User: Which surface of the LPS-assembly lipoprotein LptE, from Burkholderiales, does this nanobody cover?
Target: MKRRSVLIFAPLLALSACGFQLRGSTNLSFNTLYVAGSETSAFVVALKRQIAATTSTRIAPDAQSAQAVFTLLGESQTQTAQAYNADGTVAQYLLRYTVRFELTTPQGKVLIAPTDLNQTSNLSYNSSATLAKANESDLLYRGMRQELINRLMFQLAAVKVN
Starting binder: QVQLVESGGGLVQPGGSLRLSCAASGFSVSLLNMGWFRQDPGKEREFVAALRASDGSAAYADSVKGRFTISRDNAKNTLYLQMNNPKPEDTAVYYCARGVPGTDVPDEKYYNYWGQGTQVTVSS

Modelled complex:
């Protein structure tokens, strides 16, 4: 009875290791991806990191060696007055982060048609007018970027490349 | 929606000049490979010039090098072809095209959006 229990534990540890490898991964239908965009774009950098960290897909050095090409067609960060104080100054901004992208083969076969994704956050001016407002804006944009990447990864996972 | 609209074609005399324009929408011209191709009736389409998305460098067909200049205006989202000293053999329909970044720019198989073309006629 004791010797058989030890053998049962060994297979369970192996299954846990395999399950850990698969858990939390986004499986993409392509093994190589070229990401076309500025190397200094925070969105491009963060996207490449997310793909490397959460998938088995490798970032290709050029489009011709890739099974899929991600192209950033546009990127914008805007702010719009949403509310005013009694003295007419802005009390709240709506922050909007928008990316437009497509996914193709190197030959231009469309895998994902040109698509806009956007995220919004509010920035309030109720606190003191110190350096804290610049830092809050940066944190909100970083959060919005991560949400855009999460939504983009979901769309990439739905693609079938044969 | 991605669109490319050429303009500026017409009749030009040898040794004159002409500038073709390609207004782009639905993407930024700085982010994609952008090219000019041309075609005579009954002939294969041939490469003229391109700008690479990666570094903004230009490529030219040997037949136009030194006479034509490709450029872009990012604020207007427009691609240009400046045709200096045109010759009768430059007579063709000129097409603006958008290609996949990081691909070989003279190879038309890597271009997936095309304009309707503009006629250039160089008098003989």
């Amino acid at each position: 009875m004791k010797r058989r229990s030890v053998l049962i534990f060994a297979p369970l540890l192996a299954l846990s290791a395999c399950g850990f490898q698969l858990r939390g991964s986004t499986n993409l239908s392509f093994n190589t991806l070229y990401v076309a965009g500025s190397e200094t774009s925070a969105f491009v950098v963060a996207l490449k990191r997310q793909i490397a960290a959460t998938t088995s897909t490798r970032i290709a050095p050029d489009a011709q060696s890739a099974q899929a090409v991600f192209t950033l067609l546009g990127e914008s960060q805007t702010q719009t007055a949403q509310a005013y104080n009694a003295d007419g100054t802005v009390a709240q901004y709506l922050l909007r982060y928008t990316v437009r992208f497509e996914l193709t083969t190197p030959q231009g076969k469309v895998l994902i048609a040109p698509t806009d994704l956007n995220q919004t956050s509010n920035l309030s001016y109720n606190s003191s007018a110190t350096l804290a407002k610049a830092n809050e804006s940066d944190l909100l944009y970083r959060g919005m970027r991560q949400e855009l990447i999460n939504r983009l990864m979901f769309q990439l996972a739905a693609v079938k490349v044969n | 929606q991605v669109q490319l609209v050429e303009s500026g074609g017409g009749l030009v005399q040898p040794g004159g000049s002409l500038r073709l324009s390609c207004a782009a929408s639905g993407f930024s011209v700085s982010l994609l490979n952008m090219g000019w191709f041309r075609q005579d009736p009954g002939k294969e389409r041939e490469f003229v010039a391109a700008l690479r998305a990666s570094d903004g460098s230009a490529a030219y067909a040997d037949s136009v090098k030194g006479r034509f200049t490709i450029s872009r205006d990012n604020a207007k989202n427009t691609l240009y072809l400046q045709m200096n000293n045109p010759k009768p053999e430059d007579t063709a329909v000129y097409y603006c095209a958008r290609g996949v970044p990081g691909t070989d720019v003279p190879d038309e198989k890597y271009y997936n959006y095309w304009g309707q073309g503009t006629q250039v006629t160089v008098s003989s």

Expert: Mainly the face of a sheet and its neighboring loops. CDR1 lies along the target strand carrying T71 and L73, while CDR3 reaches target E102, the loop around P106 and the helix residue Q64. Numbering is sequential along each chain, with no antibody scheme. All structures and binding effects here come from computation rather than measurement.

User: The first candidate combines G102L, Y110F, N112F and Y113F. Binder Y110 hydrogen-bonds to target Q64, N112 rests against target G108, and the other two only graze the surface. How does the set change affinity?

Expert: It probably lowers it, and no reliable pose emerges. Phenylalanine lacks the hydroxyl Y110 can offer target Q64, but no single substitution can be blamed.

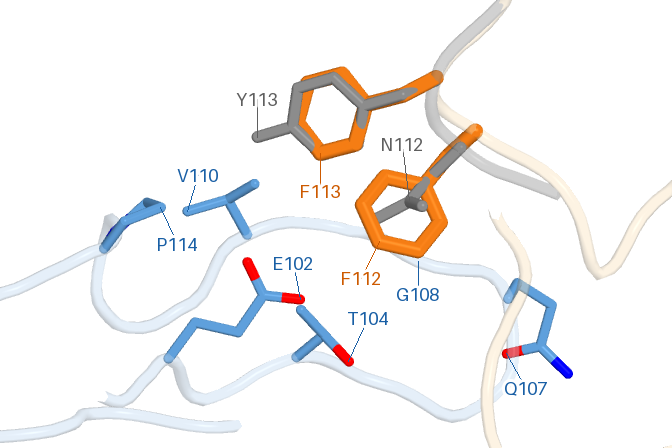
N112F and Y113F overlaid on the starting pose near target E102, G108 and P114, with old side chains gray, new ones orange and target residues blue. Each close-up shows one of several predicted models, with close polar atoms joined by dashes; some don't hold up in repeat predictions, and the text doesn't count them.

User: Binder T103 sits against target Q64. Is the T103F variant a weaker or stronger partner?

Expert: Much weaker, the prediction suggests, with no dependable placement. A rigid aromatic ring may fit poorly beside this polar helix residue.

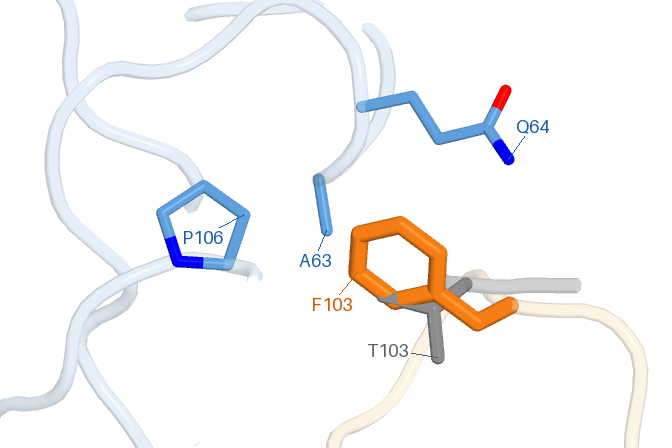
T103F beside target A63, Q64 and P106.

User: Next are S28T, G102L, D104S and Y110N. Binder S28 pairs backbone to backbone with target L73, G102 and D104 skim target Q64, and Y110 contacts target Q64, P106 and Q107. How would engagement change?

Expert: It is predicted to weaken greatly, leaving the pose uncertain. Asparagine cannot match tyrosine's reach or broad surface, though the other substitutions may contribute.

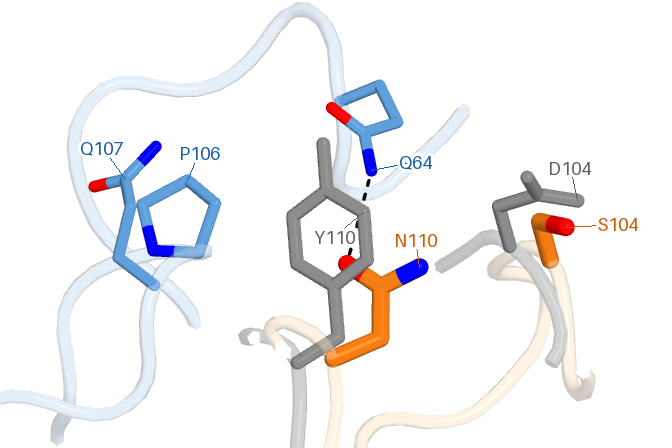
Y110N and D104S near target Q64, P106 and Q107.

User: Would G26Y, L32D, R98W and D104N disrupt binding? Binder G26's backbone hydrogen-bonds to target R100, L32 covers target T71 and L73, R98 forms a salt bridge with target E102, and D104 brushes target Q64.

Expert: Yes, severely, according to the model, which finds no convincing complex. Placing a charge beside leucine and removing a salt bridge are both plausible costs, inseparable here.

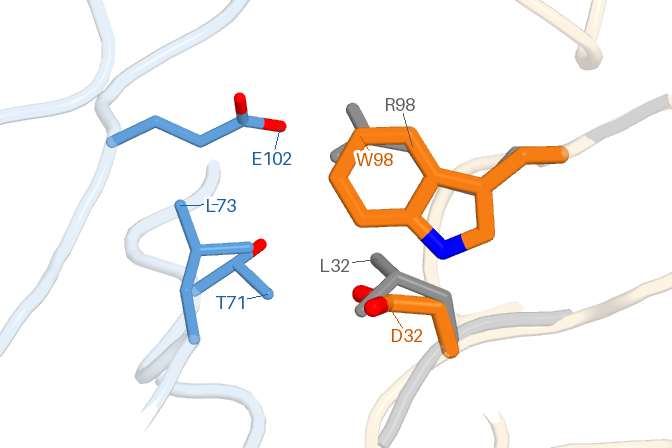
L32D and R98W overlaid on the starting pose near target T71, L73 and E102.

User: Take G26Y alone, replacing the glycine whose backbone bonds to target R100. Is it better, worse or a tie?

Expert: Better, as computed, and it becomes the parent sequence. The tyrosine lies against target R100 and P114, presumably covering surface that glycine leaves bare. The gain comes despite binder S28 losing its backbone bond and binder V100 losing contact with target V69 and P106.

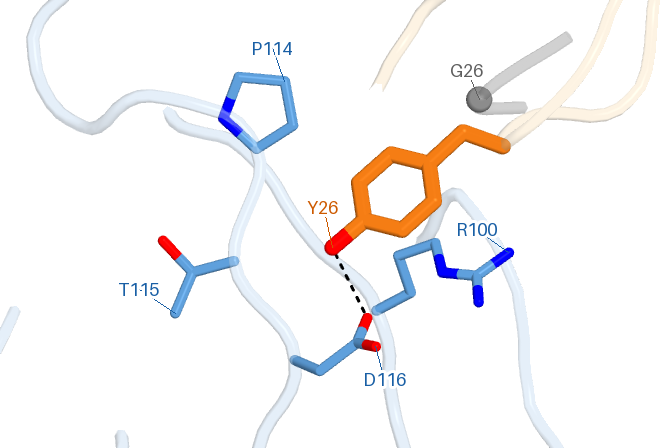
G26Y among target R100, P114, T115 and D116.

User: Binder G102 lightly touches target A63 and Q64. What does G102F do to affinity?

Expert: It probably lowers it sharply, and the pose becomes unreliable. The loop may need glycine's small size or flexibility, which would also fit both candidates containing G102L.

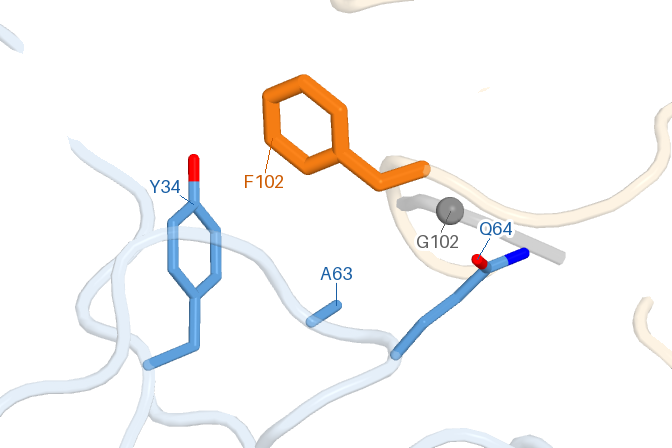
G102F near target Y34, A63 and Q64.

User: Binder Y113 grazes target E102, V110 and P114. Does Y113I make a weaker or stronger partner?

Expert: A far weaker one, it appears from a model with no settled pose. Such light contacts do not explain the loss; the ring might support CDR3 itself.

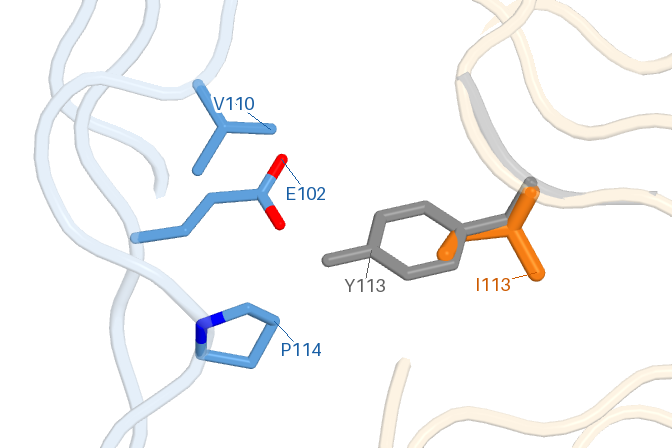
Y113I overlaid on the parent's pose near target E102, V110 and P114.

User: In the parent sequence, binder L32 leans on target T71. How would L32V change engagement?

Expert: It strengthens predicted engagement greatly and is carried forward. Valine only brushes target T71 and L73, but binder S28 regains its backbone bond to L73, and binder V100 returns to target V69 and P106. Binder V2 loses contact with target P114. A shorter nonpolar side chain may let the surrounding loops settle more closely.

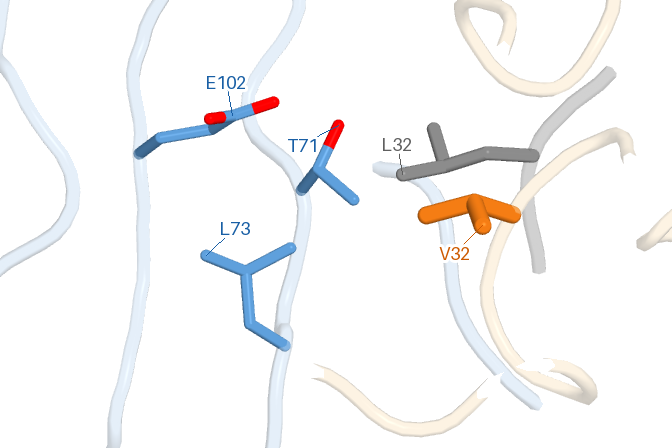
L32V beside target T71, L73 and E102.

User: Would S28V, L31F, R98K and P106S disrupt binding? Binder S28 and L31 both contact target L73, R98 pairs with target E102, and the binder's P106 has no steady contact.

Expert: No, they enhance predicted binding, and all four enter the parent sequence. Binder V28 keeps the backbone bond, K98 keeps the salt bridge, and F31 spreads across target L72, L73 and G74, while S106 stays free. Binder Y26 adds contact with target D116, V2 returns to target P114, and N112 hydrogen-bonds to target E102 instead of G108, although Y110 loses its bond to target Q64. The ring's wider coverage may help, but credit belongs to the group.

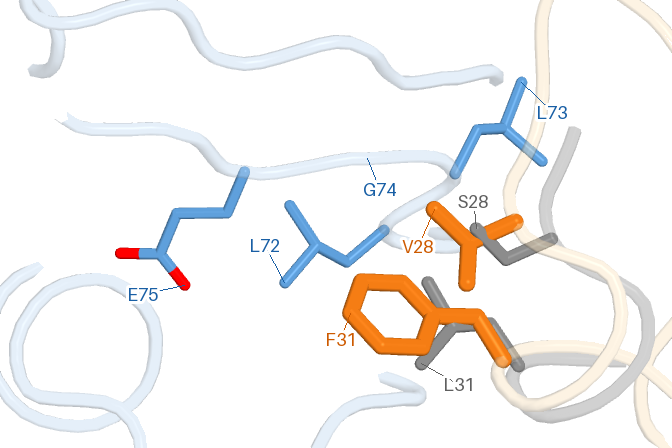
L31F and S28V along target L72, L73, G74 and E75.

User: Binder T103 now only skims target Q64. How would you tag T103Q: better, worse or tie?

Expert: A predicted tie, so the parent sequence stays. Glutamine makes fuller contact with target Q64, while binder P101 slips off target T71, and these effects may cancel. A flexible polar side chain seems tolerated where phenylalanine is not.

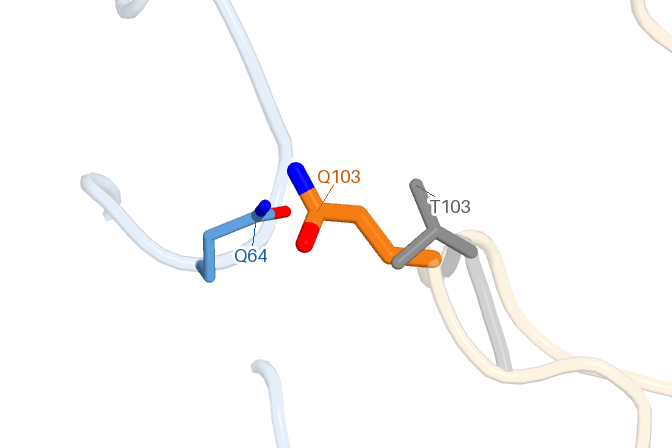
T103Q beside target Q64.

User: Binder F31 spans target L72, L73 and G74. How does F31D affect affinity?

Expert: It probably lowers it a great deal. Aspartate retains only the L73 contact, and binder N112 loses its bond to target E102. A short, charged group likely suits this nonpolar patch poorly, unlike leucine or phenylalanine.

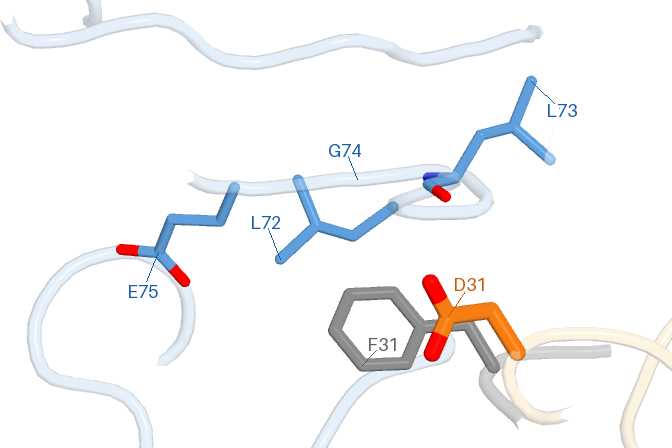
F31D near target L72, L73, G74 and E75.

User: Neither binder V105 nor E108 steadily touches the target. Is the candidate with V105P and E108R a weaker or stronger partner?

Expert: Stronger, it appears in the prediction, and both are kept. Neither new residue makes steady contact, and binder N112 loses its bond to target E102, so contacts do not explain the gain. Loop stiffening or altered charge might.

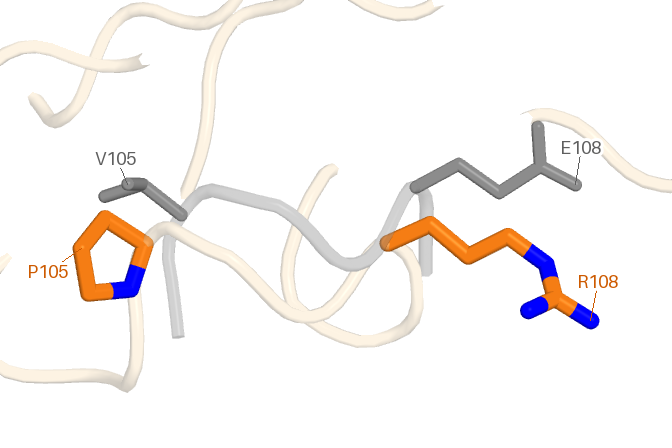
V105P and E108R, with no target residue close enough to draw.

User: Binder Y26 contacts target R100, P114 and D116, and binder P101 sits against target A36 and T71. How would Y26K with P101I change engagement?

Expert: Modelled engagement weakens drastically, with no trustworthy pose. Lysine brings positive charge near target R100, and isoleucine removes proline's backbone constraint; either could be responsible.

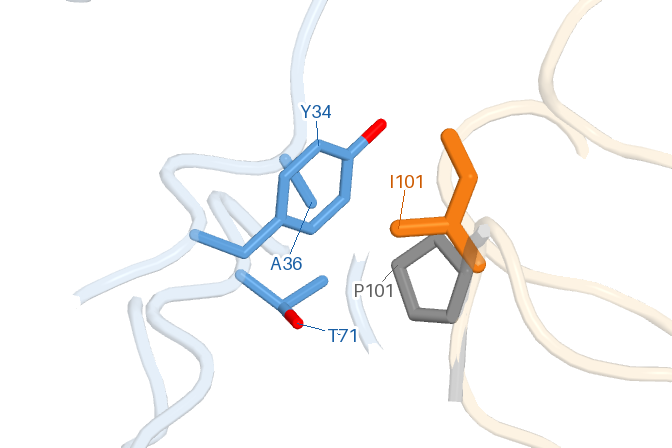
P101I near target Y34, A36 and T71.

User: Would V32N, K98L, P101N and T103L disrupt binding? Binder V32 brushes target T71 and L73, K98 pairs with target E102, P101 meets target A36 and T71, and T103 meets target Q64 and P106.

Expert: Yes, severe disruption is predicted, and the binder cannot be placed reliably. The salt bridge becomes impossible and two nonpolar residues turn polar, though their separate costs are unknown.

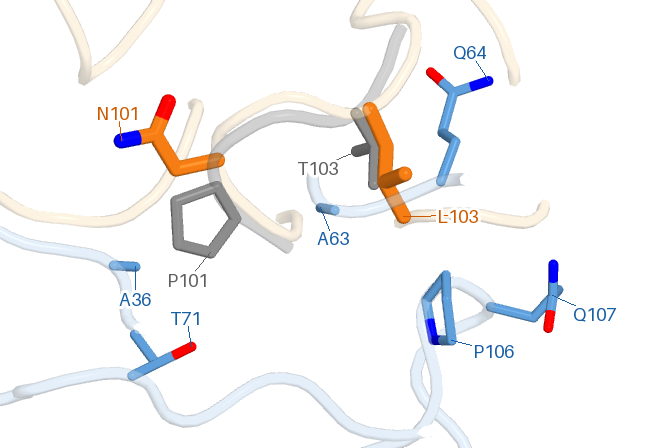
P101N and T103L overlaid on the parent's pose near target A36, Q64, T71 and P106.

User: K98W alone replaces the lysine that pairs with target E102. Better, worse or tie?

Expert: Far worse, as computed. Tryptophan contacts target L73, E102 and P114, and binder Y26 and Y113 gain hydrogen bonds to target D116 and E102, respectively. Yet the salt bridge disappears, and binder V100 and T103 leave target P106. The added contacts apparently cannot offset those losses.

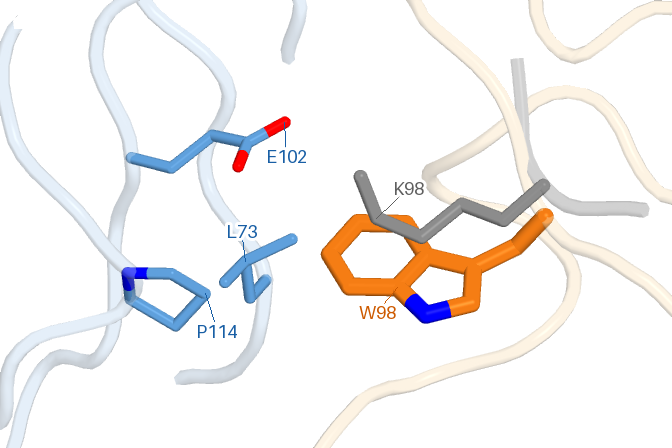
K98W among target L73, E102 and P114.

User: Which design is best overall?

Expert: The one carrying G26Y, S28V, L31F, L32V, R98K, V105P, P106S and E108R. It has a confidently modelled interface and is predicted to bind far better than the start.
Final binder: QVQLVESGGGLVQPGGSLRLSCAASYFVVSFVNMGWFRQDPGKEREFVAALRASDGSAAYADSVKGRFTISRDNAKNTLYLQMNNPKPEDTAVYYCAKGVPGTDPSDRKYYNYWGQGTQVTVSS

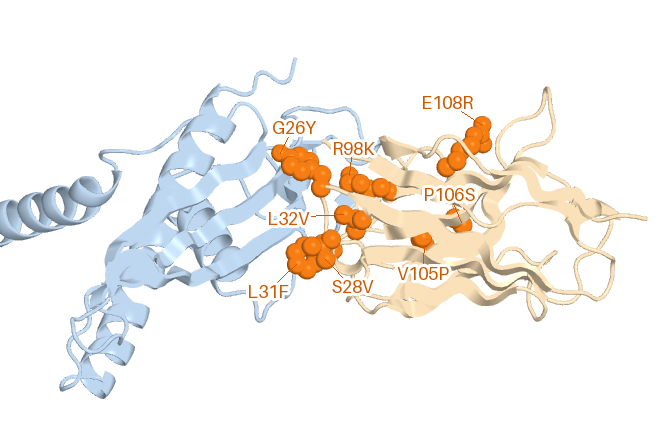
The final complex, with the target pale blue, the binder pale orange and side chains that differ from the start as orange spheres.

User: What does this target want from a binder?

Expert: Along the target strand around L73, the predictions favor backbone pairing from binder position 28, nonpolar cover from F27 and F31, and a compact valine at 32. They favor tyrosine at 26 against target R100 and P114, and a positive charge at 98, lysine or arginine, opposite target E102.

The best design also keeps binder V100 against target V69 and P106, binder P101 against target A36 and T71, and binder Y110 against target Q64 and its neighboring loop, although none is tested alone. At binder position 103, threonine and glutamine fare alike. The substitutions to avoid, on these predictions, are aspartate at 31, tryptophan at 98, phenylalanine at 102 or 103, and isoleucine at 113.